# Mutating a nanobody against an ABM domain-containing protein

Target, an ABM domain-containing protein from Actinomycetota: MMATQVVRHFSSAVDPSDVDRVRRLFLEDVRPAFAGLPGCLGIELLINVTSNAGGLVDGMAMSRWESREAMDDALASRGVQEALVRITQFLRQEPVTRTFEVTA

Starting nanobody, numbered sequentially: QVQLVEYGGGSVQAGGYLRLSCVASGSTSSIYTMGWYRQAPGKERELVASISKLGRTNYADSVKGRFTISRDNAKNTVYLQMNSLKPEDTAVYYCAATLILTDRPNYWGQGTQVTVSS

Co-folded model of the target and the binder:
């Protein structure tokens, strides 16, 4: 283990009618943009299967990184930002982000 | 690349008002949050106000009720209306832009001086 790995959570919500479109944009644009970056160990799109609040679908993009520095550089990169711009139009809640160190 | 240019700084008497504007140019589609920070001599730069692409605003406690941030997405411009100015508001005011998913501003303007005299 060279550096401490981190996990980044990006949580928001979308209209139910947009879920399939957001999933497709994730698979076609977001995942490929992340997969090519140094230190990216993967990214997944998660959907809350227990949420009923507000008529929206809660979701989260979860990514894993070899280090905090790799994550920070990647999230500011042109390729990632261009991919994410296409998703932002669907967000109906201000996104919440959290970053965790992997300790176990 | 994004460039930010501030306008509207200057000197006013306490109780007066100023309106700052900041125009963003370049790759502006990636900007999620725009805002204003300020730095007085000998102090750390602090957030004054911010506004997200979705219109959510945040204000420092010291300016709530006196300052209003607004945004014209078509012009890539953010405005800060500063009313009831106090000598404590004297600082260099910086426009800042934050990209989606990043934790802190990625781009800064050159700063504009605001001086409030008693």
């Amino acid at each position: 283990m060279m550096a401490t790995q981190v996990v980044r959570h990006f949580s928001s919500a979308v209209d139910p009618s947009d879920v399939d479109r957001v999933r497709r944009l994730f698979l076609e644009d977001v995942r490929p943009a992340f997969a090519g970056l140094p230190g990216c160990l993967g990214i997944e799109l998660l959907i809350n299967v227990t949420s009923n609040a507000g008529g929206l679908v809660d979701g989260m993009a979860m990514s894993r990184w070899e280090s905090r520095e790799a994550m920070d550089d990647a999230l500011a990169s042109r390729g990632v930002q261009e991919a994410l711009v296409r998703i932002t139009q669907f967000l109906r809640q201000e996104p919440v982000t959290r970053t965790f160190e992997v300790t176990a | 690349q994004v460039q930010l240019v501030e306008y509207g700084g200057g000197s006013v008497q306490a109780g007066g008002y100023l309106r700052l504007s900041c125009v963003a140019s370049g790759s502006t589609s990636s900007i999620y949050t725009m805002g204003w920070y300020r730095q007085a001599p000998g102090k750390e730069r602090e957030l004054v106000a911010s506004i997200s692409k979705l219109g959510r605003t945040n204000y420092a406690d010291s300016v709530k009720g006196r300052f209003t941030i607004s945004r014209d997405n078509a012009k890539n411009t953010v405005y800060l209306q500063m009313n009831s100015l106090k000598p404590e508001d004297t600082a260099v005011y910086y426009c800042a832009a934050t990209l989606i998913l990043t934790d802190r501003p990625n781009y800064w303007g050159q700063g504009t001086q605001v001086t409030v005299s008693s």

All structures and binding outcomes here were computed, and none was measured.

## Variant 1: R56S

Predicted binding with R56S held about steady. In the binder's CDR2, serine lay against target Glu94 as arginine had, suggesting that the long, positive side chain added little. The starting design remained the incumbent.

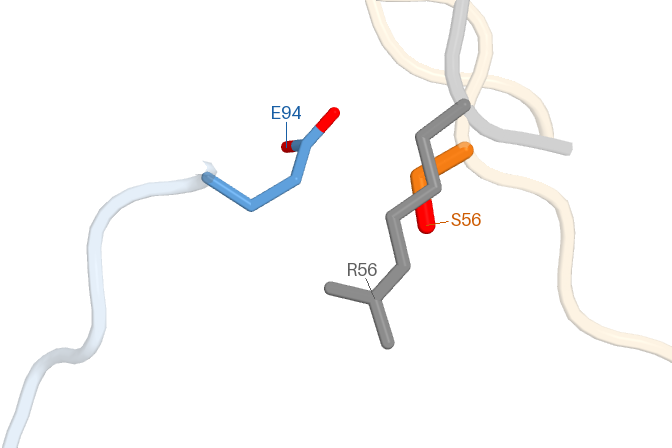
R56S beside target Glu94, with the old side chain gray, the new one orange and target residues blue. Each close-up shows one of several predicted models, with close polar atoms joined by dashes; the discussion ignores those that don't recur across predictions.

## Variant 2: I100A, L101F

Engineered into the incumbent, I100A and L101F loosened predicted binding. In CDR3, Ile100 and Leu101 had covered a largely hydrophobic target patch of Phe10, Leu75, Leu84 and Thr88. Shrinking one and enlarging the other may have spoiled that fit, but the variant could not be placed reliably.

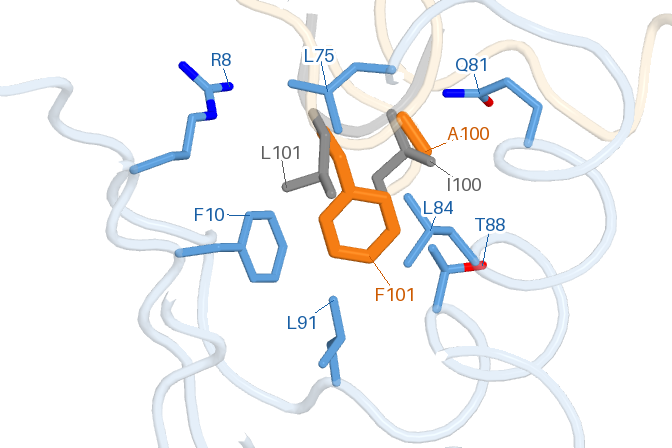
I100A and L101F near target Phe10, Leu75 and Leu84.

## Variant 3: D103E

Under D103E, predicted affinity hardly moved. CDR3's Asp103 had formed salt bridges with target Arg8 and Arg68. The longer glutamate kept only Arg8 but escaped the like charge of target Asp72, perhaps an even trade.

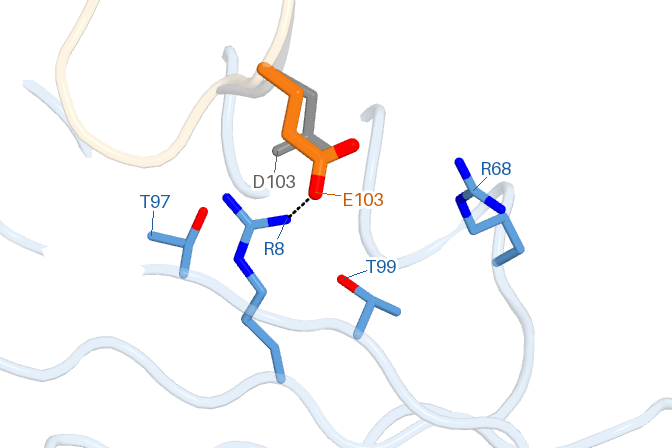
D103E near target Arg8 and Arg68.

## Variant 4: S29Y, L101M

Within the binder, S29Y and L101M increased predicted affinity, and both were carried forward. In CDR1, Ser29 had only grazed target Val85, whereas tyrosine rested against Val85 and Glu82. Met101 kept leucine's backbone hydrogen bond to target Arg8 and its packing with Phe10 and Leu84, but lost Leu75. Neither mutation could be credited alone.

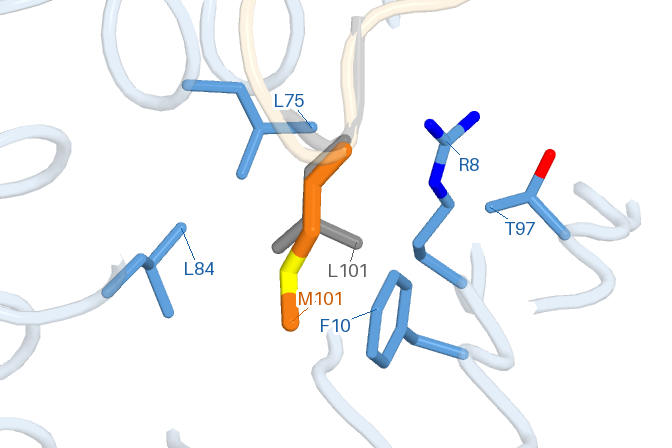
L101M among target Arg8, Phe10, Leu75 and Leu84.

## Variant 5: S52Q, I100L

The sequence containing S52Q and I100L was predicted to bind about as tightly as the incumbent. Leu100 reproduced isoleucine's contacts. In CDR2, Gln52 lost serine's hydrogen bond to target Glu94, but the backbone of binder Leu54 and Gly55 gained bonds to it, possibly compensating.

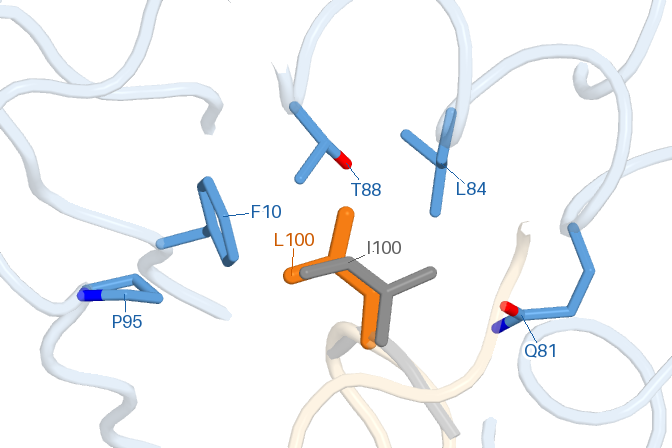
I100L near target Phe10, Gln81 and Leu84.

## Variant 6: S52N, G55F, R56P, I100P

With S52N, G55F, R56P and I100P, the incumbent was predicted to be by far the better binder. No trustworthy complex emerged. Proline restricts the backbone and lacks an amide hydrogen, which could have disturbed CDR2 or the backbone bond from position 100 to target Gln81.

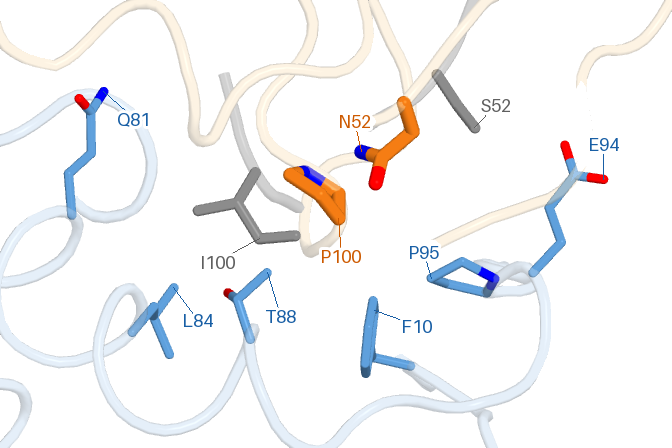
I100P and S52N with target Phe10, Gln81, Leu84 and Glu94.

## Variant 7: S52R

Predicted binding with S52R worsened. Arginine replaced serine's hydrogen bond to target Glu94 with a salt bridge, and binder Leu54 gained a backbone bond to the same residue. These seemingly favorable contacts did not explain the loss.

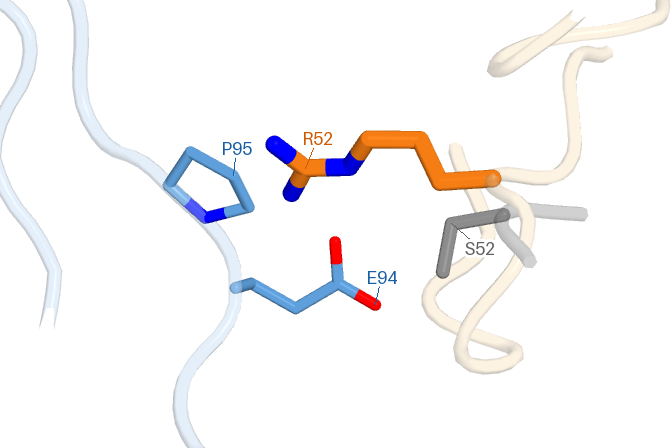
S52R near target Glu94 and Pro95.

## Variant 8: S52Y, I100Y, M101L, D103E

Engineered together, S52Y, I100Y, M101L and D103E greatly loosened predicted binding and left the binder's placement uncertain. Leu101 and Glu103 had been tolerated earlier, so suspicion fell on the bulky tyrosines, which may have crowded target Glu94 and the patch around Phe10.

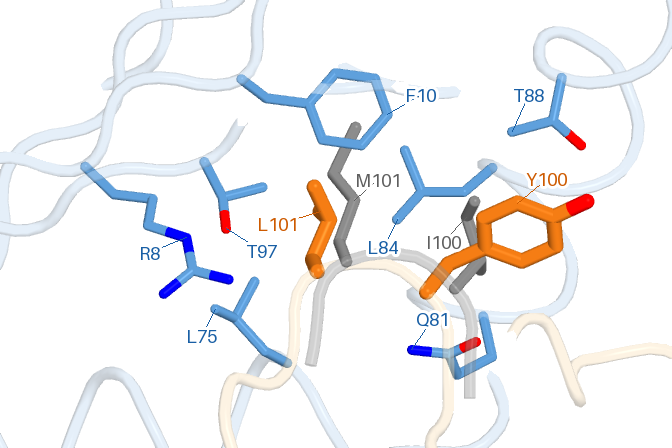
M101L and I100Y near target Phe10, Leu75 and Leu84.

## Variant 9: G55E, L99M, T102V, D103I

Under G55E, L99M, T102V and D103I, predicted affinity moved sharply downward, with no dependable model of the complex. In CDR3, Leu99 had touched target Gln81, and Thr102 target Leu75. Charge was a plausible cause: Ile103 could not keep the salt bridge to target Arg8, and Glu55 introduced an acid near target Glu94.

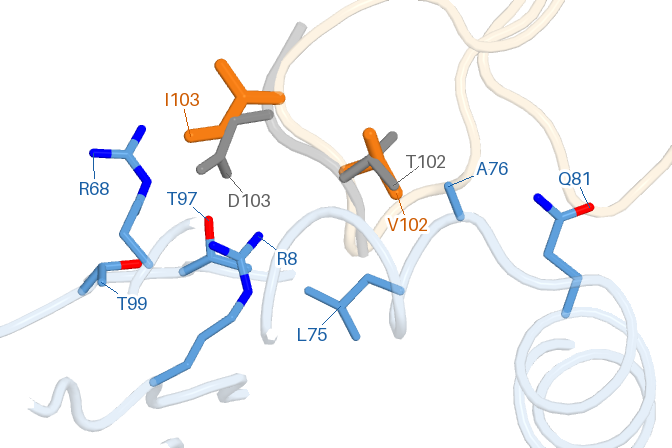
T102V and D103I near target Arg8, Arg68 and Leu75.

## Variant 10: Y32F

Within CDR1, the Y32F change increased predicted affinity and was kept. Phenylalanine gave up tyrosine's hydrogen bond to target Glu94 but still lay against Thr88 and Pro95, while binder Met101 gained contact with target Leu75. The hydroxyl was apparently dispensable here.

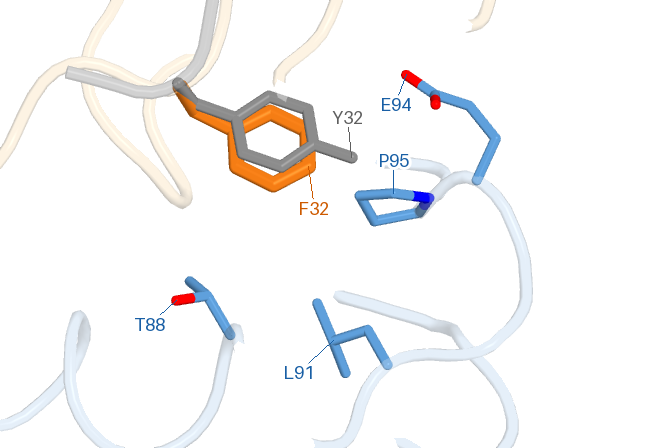
Y32F near target Thr88, Glu94 and Pro95.

## Variant 11: S52R

The sequence containing S52R, now alongside binder Phe32, was predicted to bind much more loosely. Ser52 had hydrogen-bonded to target Glu94, but the arginine variant had no reliable bound structure to explain the drop.

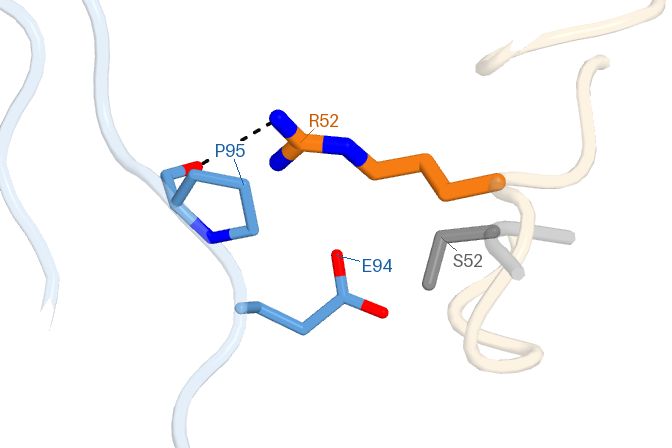
S52R beside target Glu94 and Pro95.

## Variant 12: R56S

With R56S, the incumbent was roughly matched in predicted binding and stayed in place. Serine again preserved the contact with target Glu94, so binder Arg56 still looked replaceable.

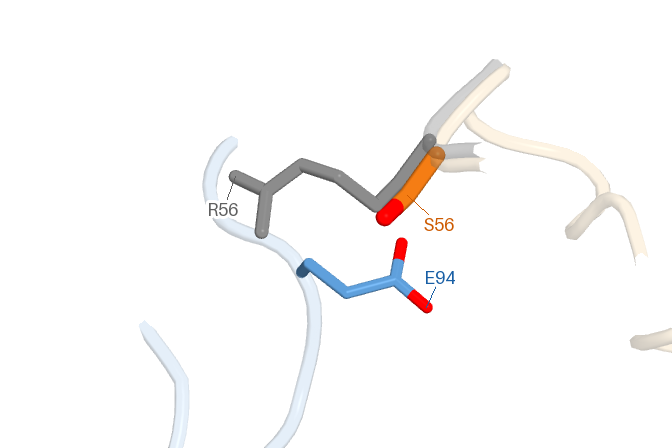
R56S beside target Glu94.

## Variant 13: Y29K, F32Y, S52R, R56S

Predicted binding with Y29K, F32Y, S52R and R56S improved, and this variant became the incumbent. Lys29 lost tyrosine's contacts with target Glu82 and only brushed Val85, while Tyr32 regained its hydrogen bond to target Glu94.

CDR2 engaged the target's loop more fully. Arg52 hydrogen-bonded to the backbone of Pro95, and Leu54 settled against Arg92 and Gln93. Ser56 bonded to Glu94 through side chain and backbone, joined by the backbone of Leu54. Removing Arg56 may have relieved crowding or repulsion around Arg52, which had hurt on its own, but that pairing was never isolated.

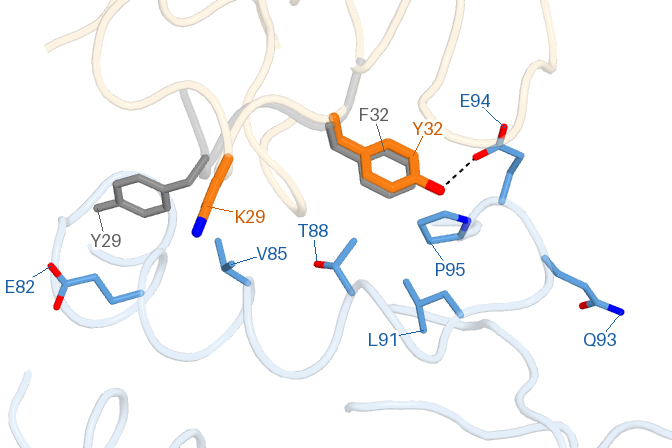
F32Y and Y29K with target Glu82, Val85, Glu94 and Pro95.

## Variant 14: Y32E, G55D, L99Y, D103R

Engineered into the incumbent, Y32E, G55D, L99Y and D103R loosened predicted binding severely, and no credible complex was found. Repulsion may have contributed, since Arg103 put a positive charge where target Arg8 had paired with an acid. Asp55 also replaced a glycine whose backbone had bonded to target Glu94.

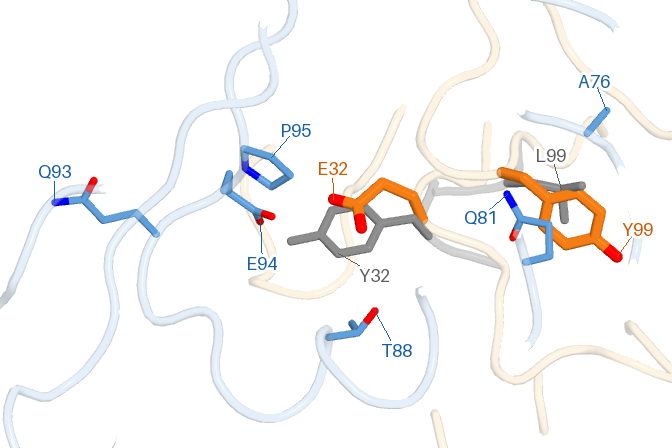
Y32E and L99Y laid onto the earlier design's pose, near target Gln81, Glu94 and Pro95.

## Variant 15: Y32E, M101Q

Under Y32E and M101Q, predicted affinity stayed about level. Gln101 kept methionine's contacts despite its polar tip, suggesting that a flexible chain of similar length sufficed. Glu32 lost target Thr88 and Glu94 and only skimmed Pro95. CDR2 also shed contacts, while binder Ile100 gained target Val85. The contacts did not clearly explain why so little changed.

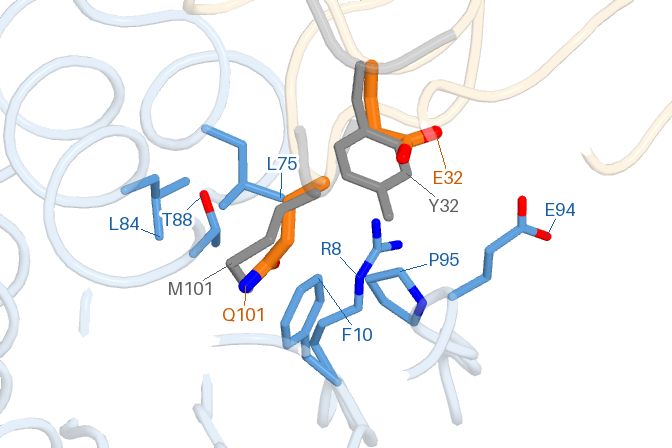
M101Q and Y32E with target Phe10, Leu84, Glu94 and Pro95.

## Variant 16: R52I, L54H

Within CDR2, R52I and L54H greatly decreased predicted affinity, leaving the binding mode unresolved. Isoleucine could not supply arginine's hydrogen bond to the backbone of target Pro95, and histidine may have fitted less well than leucine along target Arg92, Gln93 and Glu94.

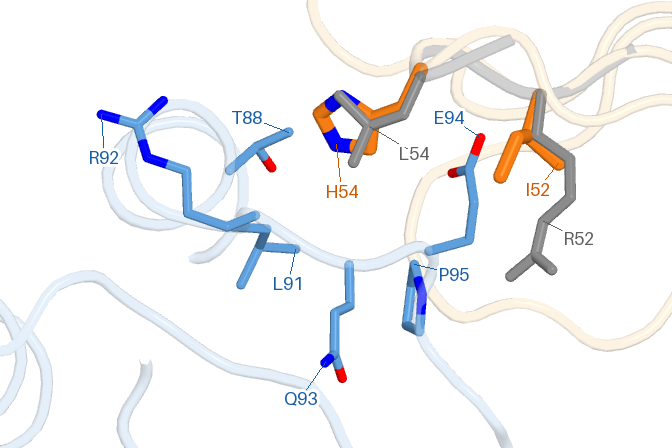
L54H and R52I laid onto the earlier design's pose, near target Arg92, Glu94 and Pro95.

## Variant 17: L54R

The sequence containing L54R was predicted to bind more loosely. Arginine added hydrogen bonds to the backbone of target Leu91 and Arg92, and some contacts appeared elsewhere. However, binder positions 54 and 55 lost their backbone bonds to target Glu94, and Arg52 lost its bond to target Pro95. Leucine probably seated CDR2 better.

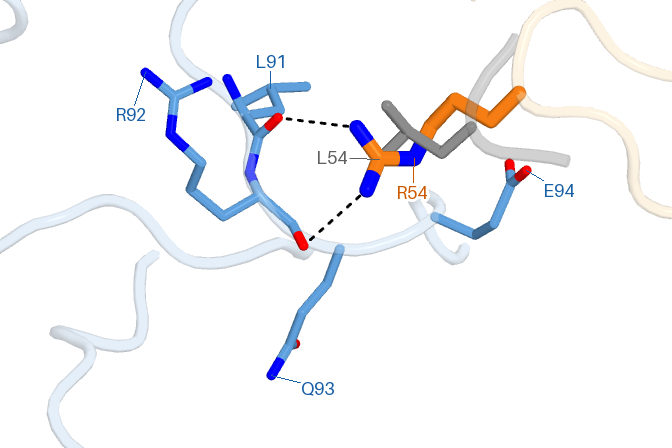
L54R along target Leu91, Arg92, Gln93 and Glu94.

## Variant 18: K29N, M101F

With K29N and M101F, the incumbent remained the better binder in the prediction. Asn29, like lysine, scarcely reached target Val85. Phe101 kept methionine's contacts and added target Phe34, but binder Tyr32 lost target Thr88. The rigid ring may have shifted the fit, though its effect was not tested alone.

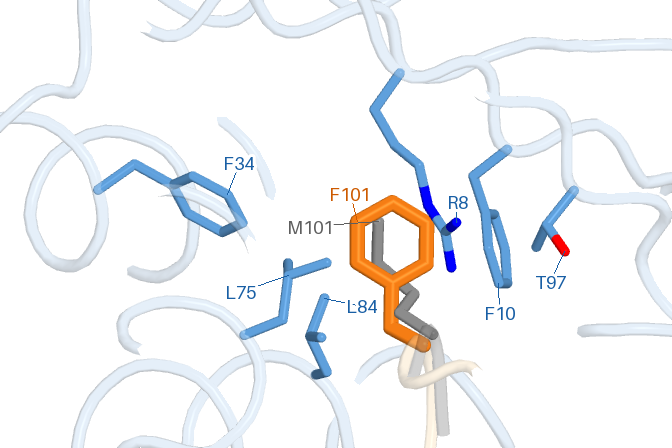
M101F among target Phe10, Phe34, Leu75 and Leu84.

## Variant 19: Y32L

Predicted binding with Y32L improved, and the mutation was kept. Leucine gave up target Thr88 and Glu94, retained Pro95 and reached Phe10. Binder Ser30 also gained a hydrogen bond to target Gln81, and Ile100 met target Val85. The smaller, nonpolar side chain may have let CDR1 and CDR3 settle together around the hydrophobic patch.

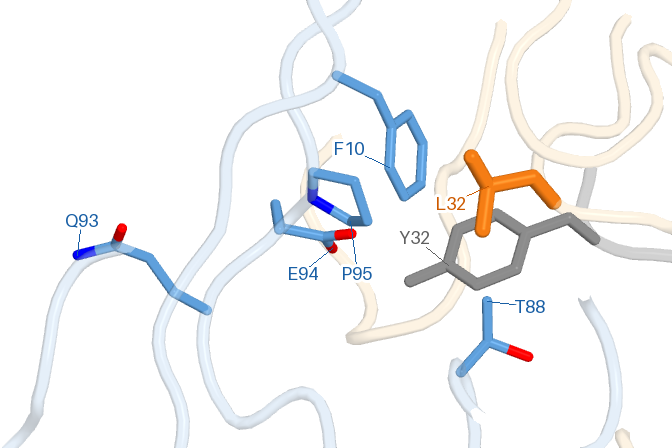
Y32L near target Phe10, Thr88 and Pro95.

## What the target wants from a binder

The best design was variant 19, carrying S29K, Y32L, S52R, R56S and L101M. It was predicted to bind far better than the starting nanobody, with a confidently modelled interface.

Final sequence: QVQLVEYGGGSVQAGGYLRLSCVASGSTKSILTMGWYRQAPGKERELVASIRKLGSTNYADSVKGRFTISRDNAKNTVYLQMNSLKPEDTAVYYCAATLIMTDRPNYWGQGTQVTVSS

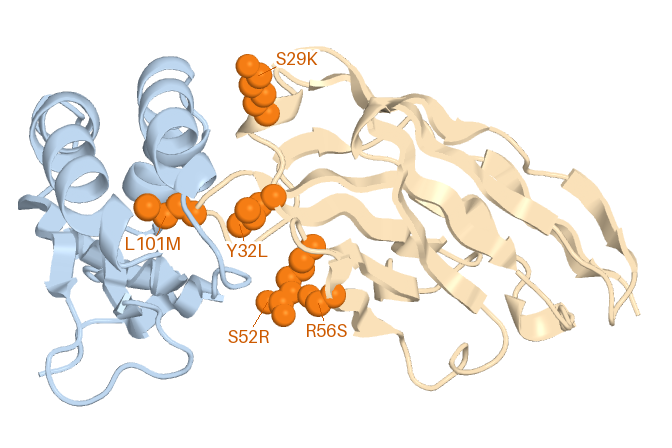
The final complex, with the target pale blue, the binder pale orange and side chains that differ from the start as orange spheres.

The predictions favored medium-sized, nonpolar side chains over the target's Phe10, Leu75 and Leu84: isoleucine or leucine at binder position 100 and methionine at 101, with backbone bonds to target Gln81 and Arg8. Leucine and glutamine were also tolerated at 101. Position 103 suited an acid facing target Arg8. At 32, beside target Pro95, leucine and phenylalanine each beat tyrosine.

Around target Glu94, the predictions favored a CDR2 able to hydrogen-bond through its backbone, with Leu54, Gly55 and Ser56. Arg52 succeeded only in a combination that included Ser56.

They argued against Arg54 and against adding Arg52 alone. Aromatics at 100 or 101, prolines in the contact loops, replacing Gly55 and losing the acid at 103 also looked risky, although these appeared only alongside other mutations.